# Side-chain swaps in a nanobody against a TenI domain protein

A surface that mixes charged side chains, greasy patches and exposed loop backbone poses a chemical problem: a binder must cover the greasy parts while replacing the water around any polar group it buries. Here that surface belonged to a thiamine phosphate synthase/TenI domain-containing protein from Verrucomicrobiota, and the binder was a nanobody. All structures and binding changes were computed predictions, not bench measurements.

Target sequence: MSSTLRIAVISSPNFQKGEPKMVTELLENGLDKFHLRKPDHSVARTAEFLDAIPRRMLKKIIIHRTPELLKDYPVGGYHHTARESLKPFRRSRSRSLHKLKELANVEPELSYVFFGPVYHSISKVGHKPKVPLADIRKSLAKLSKNPNRPMVYALGGIRRNKIGYLMDTGFDGVALLGSIWGKPNPVHAFKEFARTFDSHASRLKGGF

Starting nanobody: EVQLVESGGGLVQAGGSLRLSCVASGILISNNQIAWYRQPPGNERDWVATIYDDTTNYADSVKGRFTVSRDNAKNTLYLQMNSLEPEDTATYYCWDKWDNIWGQGTLVTVSS

Co-folded model of the target and the binder:
Amino acid sequence: MSSTLRIAVISSPNFQKGEPKMVTELLENGLDKFHLRKPDHSVARTAEFLDAIPRRMLKKIIIHRTPELLKDYPVGGYHHTARESLKPFRRSRSRSLHKLKELANVEPELSYVFFGPVYHSISKVGHKPKVPLADIRKSLAKLSKNPNRPMVYALGGIRRNKIGYLMDTGFDGVALLGSIWGKPNPVHAFKEFARTFDSHASRLKGGF
Amino acid sequence: EVQLVESGGGLVQAGGSLRLSCVASGILISNNQIAWYRQPPGNERDWVATIYDDTTNYADSVKGRFTVSRDNAKNTLYLQMNSLEPEDTATYYCWDKWDNIWGQGTLVTVSS
């Protein structure tokens, strides 16, 4: 798998000036799945964002929370909450999972899932307490015995220095928010993550 | 735009062989997890085989008879089907799980 396919980027929760241009640059630099999640904003504001994305790039946008836009925009997929019923959609379908039971029972029709928070234990507002990585490793090892299982992306507090350990745990990739948007240059931050995956992949192929 | 196009289906006698092709555009076969599925007449789609990196996996019903391979230069996935049985009669699809894109399918009919 290409290193850029191992990275999903989730939008900041609020719209920012120049955001569509920055997202377009991320997509031009190899990002294949951009997750548009604006939980406290109108459908009309979300549609305005999509209007500002080049039409050829909309297939790389994954919609959260605004399923009514799926008919009007040729977006690349829809992202479900843990409890949301799986929608009949003919592009990528993904889901956020937070519990080992949810991971064990994941729908095989999903293209991929986010699992987390993996490292984020300081925020008591957003995510459940961390599941121990040893228990995640056991669950991912069991899940990997099904060749039709969806890919599993680690979410929550992901930094570049964790990539090797996360891959060794059995994750297929990472979903990034703060590690991209909290940097002065999101495109550079994205490329650094991709390079980190390249370095890990070279090590696994038996060295140079 | 991602497209998958299957070919190589047809009518074959039991015990015969066929090689199916899945030509991809808009993705690289070498980068993606691609699977073969089949839909027997009047039934649901069944998983047949998957390739991910250099690892291949097969449904128990086809192990030892079917082989998945790829040609990265042609961006093509192959399914070599040997020792065909009437129960192998189905429309065969390739599937890009990452993008949730299916090909149009190619019909394989195995006569007794």
């Amino acid at each position: 798998m290409s290193s850029t396919l191992r990275i999903a980027v989730i939008s900041s929760p609020n719209f920012q000036k120049g955001e569509p241009k920055m997202v377009t640059e991320l997509l031009e630099n190899g990002l294949d799945k951009f997750h548009l999640r604006k939980p406290d904003h109108s459908v009309a504001r979300t549609a305005e964002f999509l209007d500002a994305i080049p039409r050829r790039m909309l297939k790389k946008i994954i919609i959260h929370r605004t399923p009514e836009l799926l008919k009007d925009y040729p977006v690349g997929g829809y992202h479900h909450t843990a409890r949301e019923s799986l929608k009949p959609f003919r592009r990528s379908r993904s889901r956020s999972l937070h519990k080992l039971k949810e991971l064990a029972n994941v729908e095989p029709e999903l293209s991929y899932v986010f699992f987390g928070p993996v490292y984020h234990s300081i925020s008591k507002v957003g995510h459940k307490p961390k599941v121990p990585l040893a228990d995640i490793r056991k669950s991912l090892a069991k899940l990997s015995k099904n060749p039709n299982r969806p890919m599993v992306y680690a979410l929550g507090g992901i930094r570049r220095n964790k990539i090797g350990y996360l891959m060794d745990t059995g994750f297929d990739g990472v979903a990034l928010l703060g590690s991209i948007w909290g940097k002065p240059n999101p495109v550079h931050a994205f490329k650094e993550f991709a390079r980190t995956f390249d370095s890990h992949a070279s090590r696994l192929k038996g060295g140079f | 735009e991602v497209q998958l196009v299957e070919s190589g289906g047809g009518l074959v006698q039991a015990g015969g062989s066929l090689r199916l092709s899945c030509v991809a555009s808009g993705i690289l076969i070498s980068n993606n997890q691609i699977a073969w599925y089949r839909q027997p007449p009047g039934n649901e789609r069944d998983w047949v085989a998957t390739i991910y990196d250099d690892t291949t996996n097969y449904a128990d019903s086809v192990k030892g008879r079917f082989t998945v391979s790829r040609d990265n230069a042609k961006n093509t996935l192959y399914l070599q089907m040997n020792s065909l049985e009437p129960e192998d009669t189905a429309t065969y699809y390739c599937w890009d799980k990452w993008d949730n894109i299916w090909g149009q399918g190619t019909l394989v009919t195995v006569s007794s």

Numbering runs sequentially along each chain, not by an antibody scheme. Every swap was made in the binder, on the best design so far, called the template.

## 1. Positions 55 and 99

The first variant swapped threonine 55 to leucine in CDR2 and aspartate 99 to asparagine in CDR3. Thr55 had no stable contact, while Asp99 formed a salt bridge with target Lys33 but lay near target Asp32.

In summary, the pair was a predicted improvement and became the template. Asn99 hydrogen-bonded to target Lys33, and Leu55 found no regular partner. Relief of repulsion between the aspartates was a plausible cause, though neither swap was tested alone.

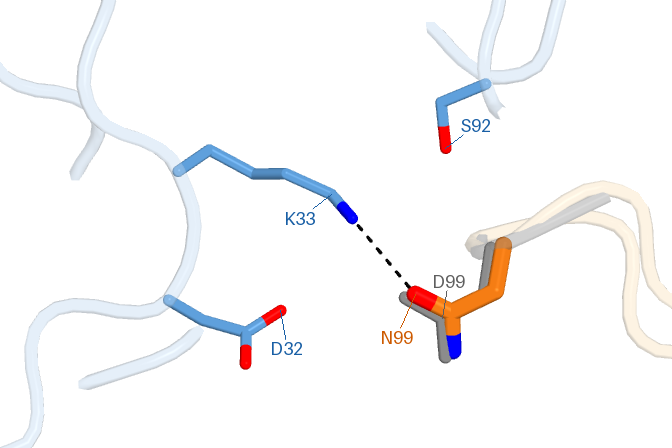
Aspartate 99 (gray) to asparagine (orange), with target Asp32, Lys33 and Ser92 (blue). The close-ups each come from a single predicted structure, whose polar contacts are dashed; the text counts only contacts that most of the models share.

## 2. Position 57

The swap was asparagine 57 to alanine, at a CDR2 position resting on target Pro147.

The modelled grip tightened, and the swap was kept. Ala57 still met the proline, binder Trp98 gained a backbone hydrogen bond to target Ser111, and binder Trp47 left the proline. A methyl group may suit that nonpolar ring better than an amide.

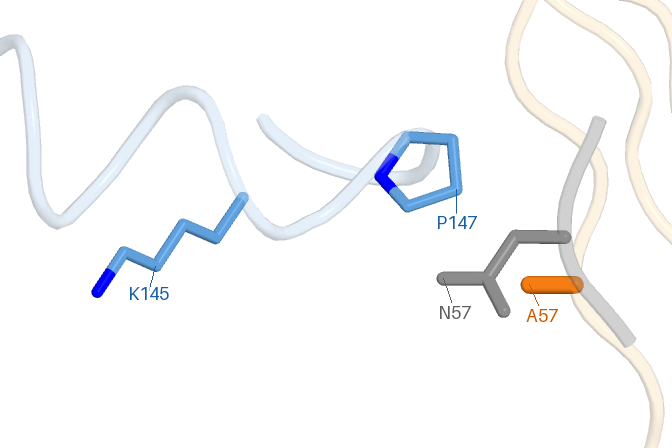
Asparagine 57 to alanine, with target Lys145 and Pro147.

## 3. Positions 99 and 101

This variant swapped asparagine 99 to serine and isoleucine 101 to phenylalanine. Asn99 had hydrogen-bonded to target Lys33 and, backbone to backbone, Ser92; Ile101 lay against target Arg91.

The pair pushed predicted binding sharply downward and was dropped. No reliable binding arrangement emerged, so contacts could not explain the loss.

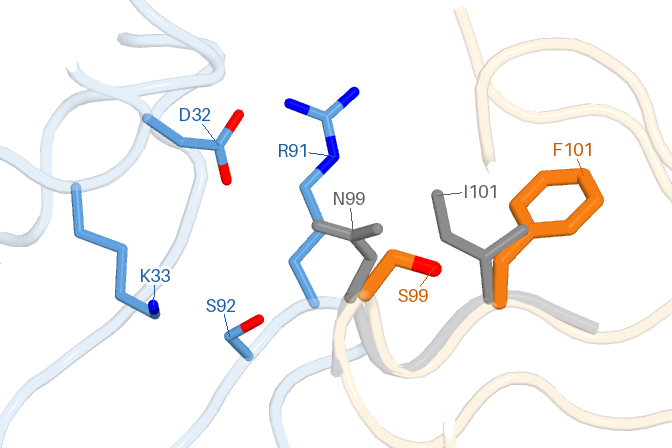
Asparagine 99 to serine and isoleucine 101 to phenylalanine, with target Asp32, Lys33, Arg91 and Ser92.

## 4. Position 50

Next came threonine 50 to leucine in CDR2. The threonine touched target Pro147 and Asn148 and hydrogen-bonded to the latter.

Binding probably deteriorated, by the prediction, and the template stood. Leu50 kept only the proline contact, although binder Tyr37 picked up a hydrogen bond to target Asn148. Losing the threonine hydroxyl may have mattered.

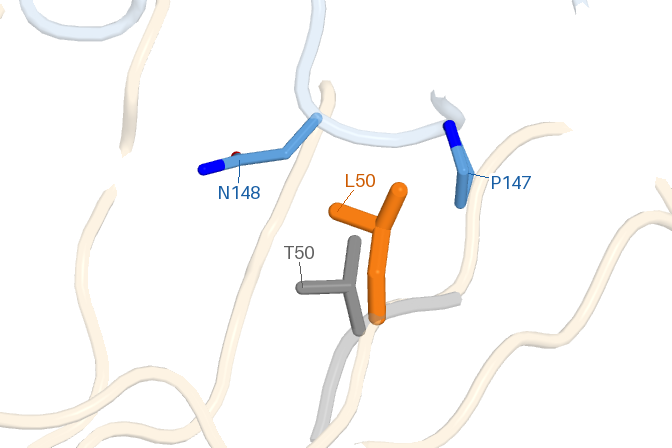
Threonine 50 to leucine, with target Pro147 and Asn148.

## 5. Positions 97 and 100

The swaps were lysine 97 to tyrosine and asparagine 100 to isoleucine, both in CDR3. Lys97 hydrogen-bonded to the target backbone at Pro108, Leu110 and Asn148, and Asn100 did so at Phe89 and Arg91.

The binder was now predicted to bind far less readily, and was set aside. It could not be placed with confidence. Disrupted bonds to the target backbone were a possible cause, with neither swap isolated.

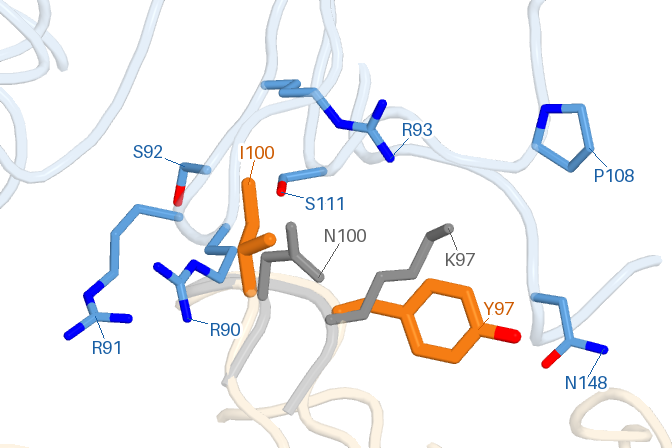
Lysine 97 to tyrosine and asparagine 100 to isoleucine, overlaid on the earlier pose, with target Arg91, Pro108 and Asn148.

## 6. Positions 52, 55 and 99

This variant combined tyrosine 52 to serine, leucine 55 to methionine and asparagine 99 to lysine. Tyr52 had leaned on target Met151, Leu55 grazed target Ser144 and Pro147, and Asn99 bonded to target Lys33 and Ser92.

The computed result was a setback, so nothing was kept. The binder shifted: Ser52 met target Pro147, Met55 met target Lys145 and Pro147, and Lys99 only brushed target Leu5. A lysine may have been unwelcome near target Lys33, but the effects were inseparable.

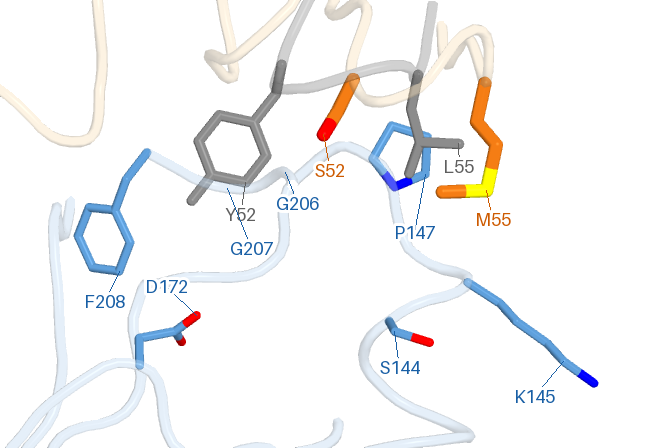
Tyrosine 52 to serine and leucine 55 to methionine, with target Ser144, Lys145 and Pro147.

## 7. Position 50

Threonine 50 to tyrosine replaced the small side chain beside target Pro147 and Asn148.

The predicted grip loosened greatly, and threonine stayed. Like leucine, Tyr50 touched target Pro147 but lost Asn148. Its hydroxyl, at the end of a bulky ring, probably could not stand in for threonine's.

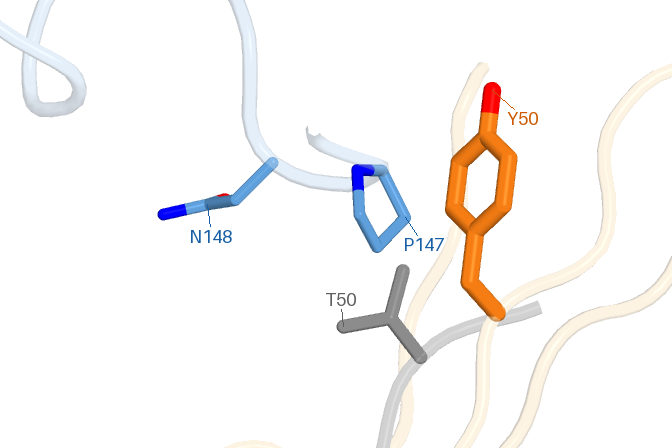
Threonine 50 to tyrosine, with target Pro147 and Asn148.

## 8. Position 100

The swap was asparagine 100 to glutamate. Besides bonding to the target backbone, Asn100 lay against target Arg90 and Arg91.

This drove modelled binding far downward and was discarded. In a shifted pose, Glu100 formed a salt bridge with target Arg93 and a hydrogen bond with target Ser111, while binder Asn31 and Gln33 in CDR1 lost contacts. In this template, the new charge pair apparently did not repay the rearrangement.

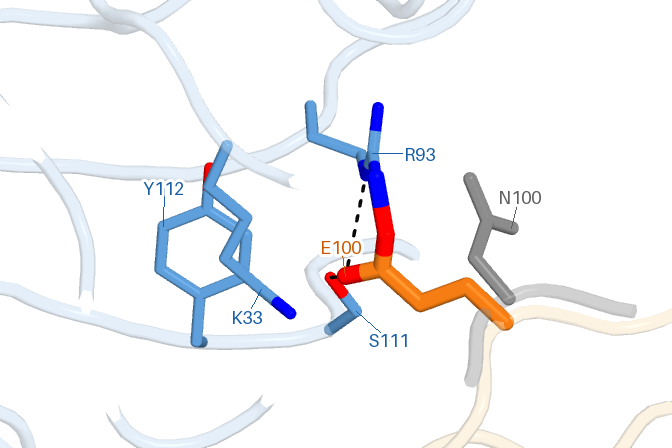
Asparagine 100 to glutamate, the old binder overlaid on the new pose, with target Arg93 and Ser111.

## 9. Positions 53, 98 and 100

The swaps were aspartate 53 to glutamate, tryptophan 98 to isoleucine and asparagine 100 to aspartate. Asp53 had no lasting contact. Trp98 touched target Lys33, Tyr112 and Tyr153 and hydrogen-bonded to Asp32, while Asn100 held the target's Phe89 to Arg91 stretch.

Predicted binding improved, and this variant became the template. The binder shifted, placing Ile98 on target Met1 and Met151 and Asp100 in a salt bridge with target Arg93; Glu53 stayed free. The shift resembled that with glutamate 100, so Ile98 or the shorter acid may have made it favorable.

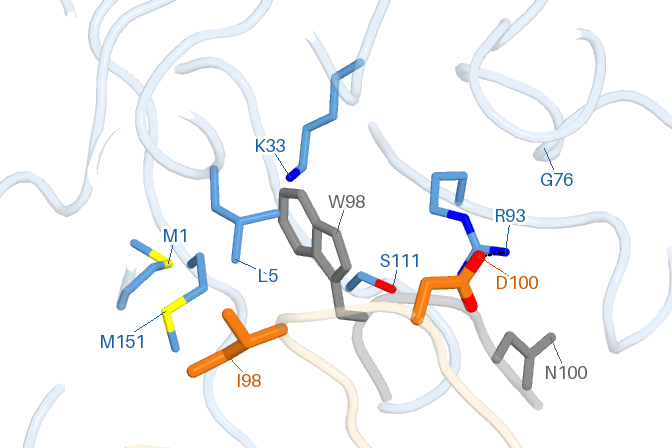
Tryptophan 98 to isoleucine and asparagine 100 to aspartate, with target Met1, Arg93 and Met151.

## 10. Positions 52, 95 and 99

This variant swapped tyrosine 52 to leucine, tryptophan 95 to lysine and asparagine 99 to glutamine. Tyr52 covered target Pro147 and Met151, Trp95 touched target Glu109, and Asn99 skimmed target Leu5.

The binder was now expected to bind more readily, and all three swaps were carried forward. After another shift, Leu52 sat on target Pro147, Gln99 rested on target Leu5, and Lys95 had no fixed partner. Binder Asp100 lost its salt bridge, but binder Arg45 moved clear of target Arg90. Reduced repulsion and glutamine's longer reach may both have helped.

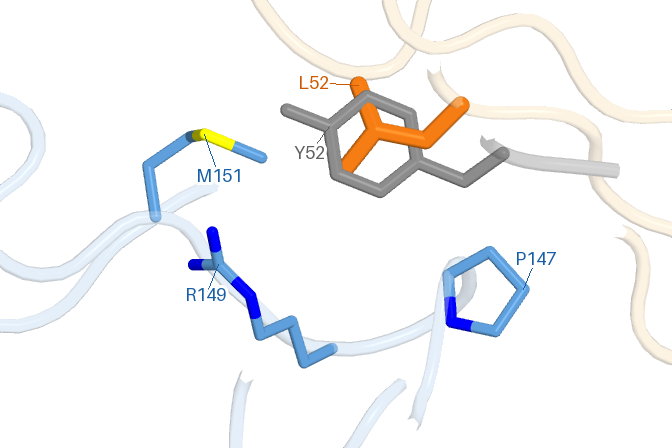
Tyrosine 52 to leucine, with target Pro147, Arg149 and Met151.

## 11. Positions 50, 57 and 97

The swaps were threonine 50 to aspartate, alanine 57 to serine and lysine 97 to arginine. Thr50 and Ala57 touched target Pro147, Thr50 and Lys97 bonded to target Asn148, and Lys97 also bonded to target Pro108 and Ser111.

Overall this was a large predicted setback, and the template was retained. Without a dependable pose, no single swap could be blamed.

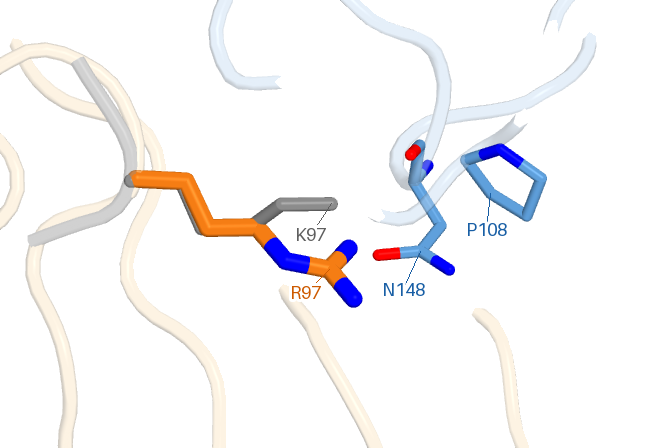
Lysine 97 to arginine, overlaid on the earlier pose, with target Pro108 and Asn148.

## 12. Positions 57, 97 and 100

This variant combined alanine 57 to leucine, lysine 97 to tyrosine and aspartate 100 to asparagine. Ala57 had touched target Pro147, Lys97 linked target Pro108 and Asn148, and Asp100 lay on target Arg93.

The computed grip slackened severely, and the swaps were rejected. The binder docked differently, with Leu57 on target Arg93 and Glu109, Tyr97 on target Glu107 and Glu109, and Asn100 unengaged. Losing Lys97 may have removed an anchor.

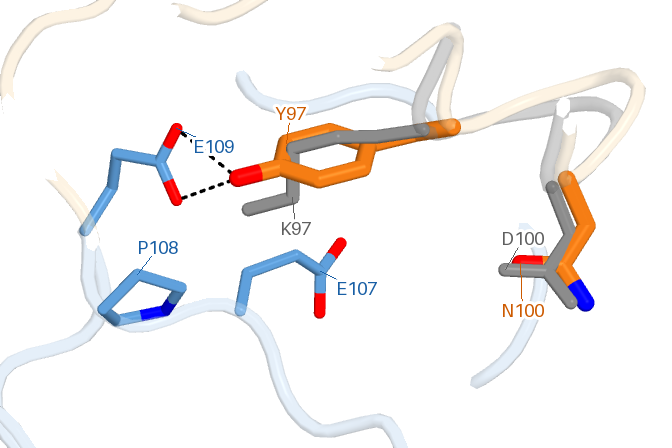
Lysine 97 to tyrosine and aspartate 100 to asparagine, the old binder overlaid on the new pose, with target Glu107, Pro108 and Glu109.

## 13. Positions 32, 52 and 98

The swaps were binder asparagine 32 to serine, leucine 52 to asparagine and isoleucine 98 to leucine. Asn32 grazed target Leu5, Leu52 met target Pro147, and Ile98 lay on target Met1 and Leu5.

Together they pushed predicted binding steeply downward and were not kept. The pose shifted, leaving Ser32 free and Asn52 on the proline. Leu98 traded target Leu5 for Met151 and lost backbone hydrogen bonds to target Arg93 and Ser111. That loss, or an amide against the proline, may have been costly.

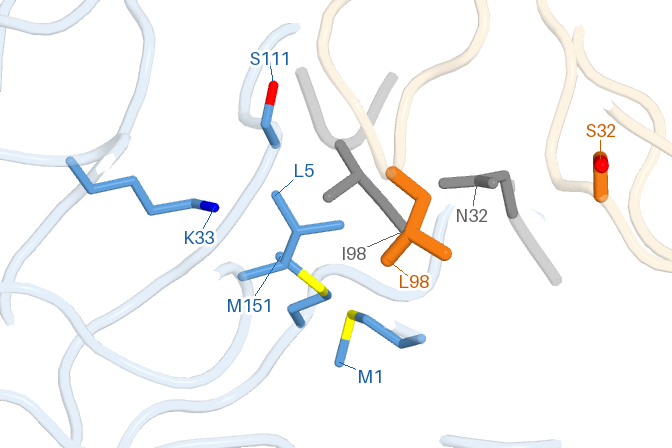
Isoleucine 98 to leucine and asparagine 32 to serine, with target Met1, Leu5, Ser111 and Met151.

## 14. Positions 98, 99 and 100

Isoleucine 98 to tryptophan, glutamine 99 to aspartate and aspartate 100 to asparagine restored the starting residues. The outgoing side chains touched target Met1, Leu5 and Arg93.

Binding was predicted to deteriorate greatly, so the template held. The binder shifted, Trp98 returned to target Lys33, Tyr112 and Tyr153, and Asn100 returned to target Arg90 and Arg91. Asp99 regained its salt bridge but again neighbored target Asp32, so repulsion plausibly contributed.

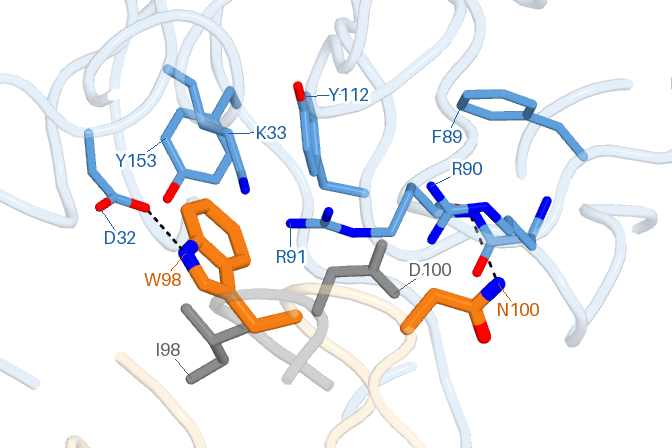
Isoleucine 98 to tryptophan and aspartate 100 to asparagine, with target Asp32, Lys33, Arg91 and Tyr112.

## 15. Positions 52 and 100

This variant swapped leucine 52 to tryptophan and aspartate 100 to asparagine. The old residues rested on target Pro147 and Arg93, respectively.

The modelled binder bound far less readily, and the swaps were dropped. Trp52 spread over target Pro147, Arg149 and Met151, and Asn100 still touched target Arg93. Binder Gln33 lost target Met151, perhaps crowded out by the larger ring, though the lost negative charge could also have mattered.

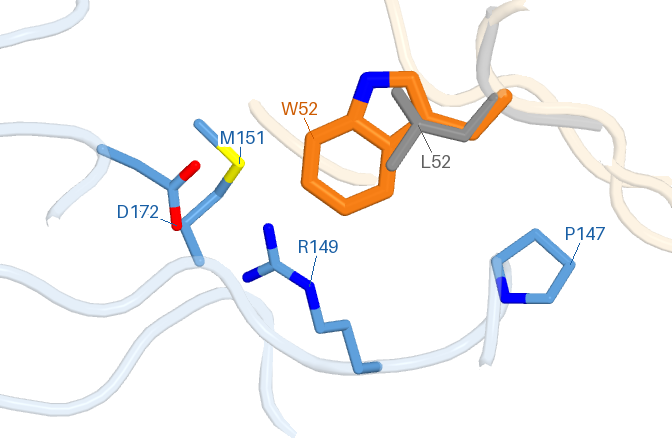
Leucine 52 to tryptophan, with target Pro147, Arg149 and Met151.

## What this target wants from a binder

Variant 10 was the best overall, with a confidently modelled interface and far better predicted binding than the start. It carried Leu52, Glu53, Leu55, Ala57, Lys95, Ile98, Gln99 and Asp100.

Final nanobody: EVQLVESGGGLVQAGGSLRLSCVASGILISNNQIAWYRQPPGNERDWVATILEDLTAYADSVKGRFTVSRDNAKNTLYLQMNSLEPEDTATYYCKDKIQDIWGQGTLVTVSS

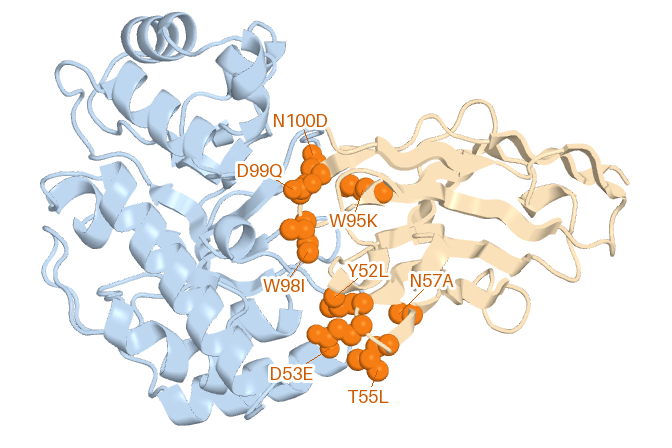
The final complex, with the target pale blue, the binder pale orange and the changed side chains as orange spheres.

The predictions favored aliphatic side chains around target Pro147, supplied by binder Leu52, Leu55 and Ala57, and hydrogen bonds to target Asn148 from binder Trp47, Thr50 and Lys97. In CDR3 they favored lysine at 97 reaching the target backbone, isoleucine at 98 against target Met1 and Leu5, a neutral amide at 99 and aspartate at 100 beside target Arg93. Of these choices, only Thr50 and Ala57 were supported by single swaps; the others came from combinations or contacts.

The predictions disfavored bulk at binder position 50 and glutamate alone at 100, along with combinations that replaced Lys97, removed Asp100 or returned an acid to position 99 near target Asp32. A new salt bridge or a broader contact did not by itself ensure better predicted binding.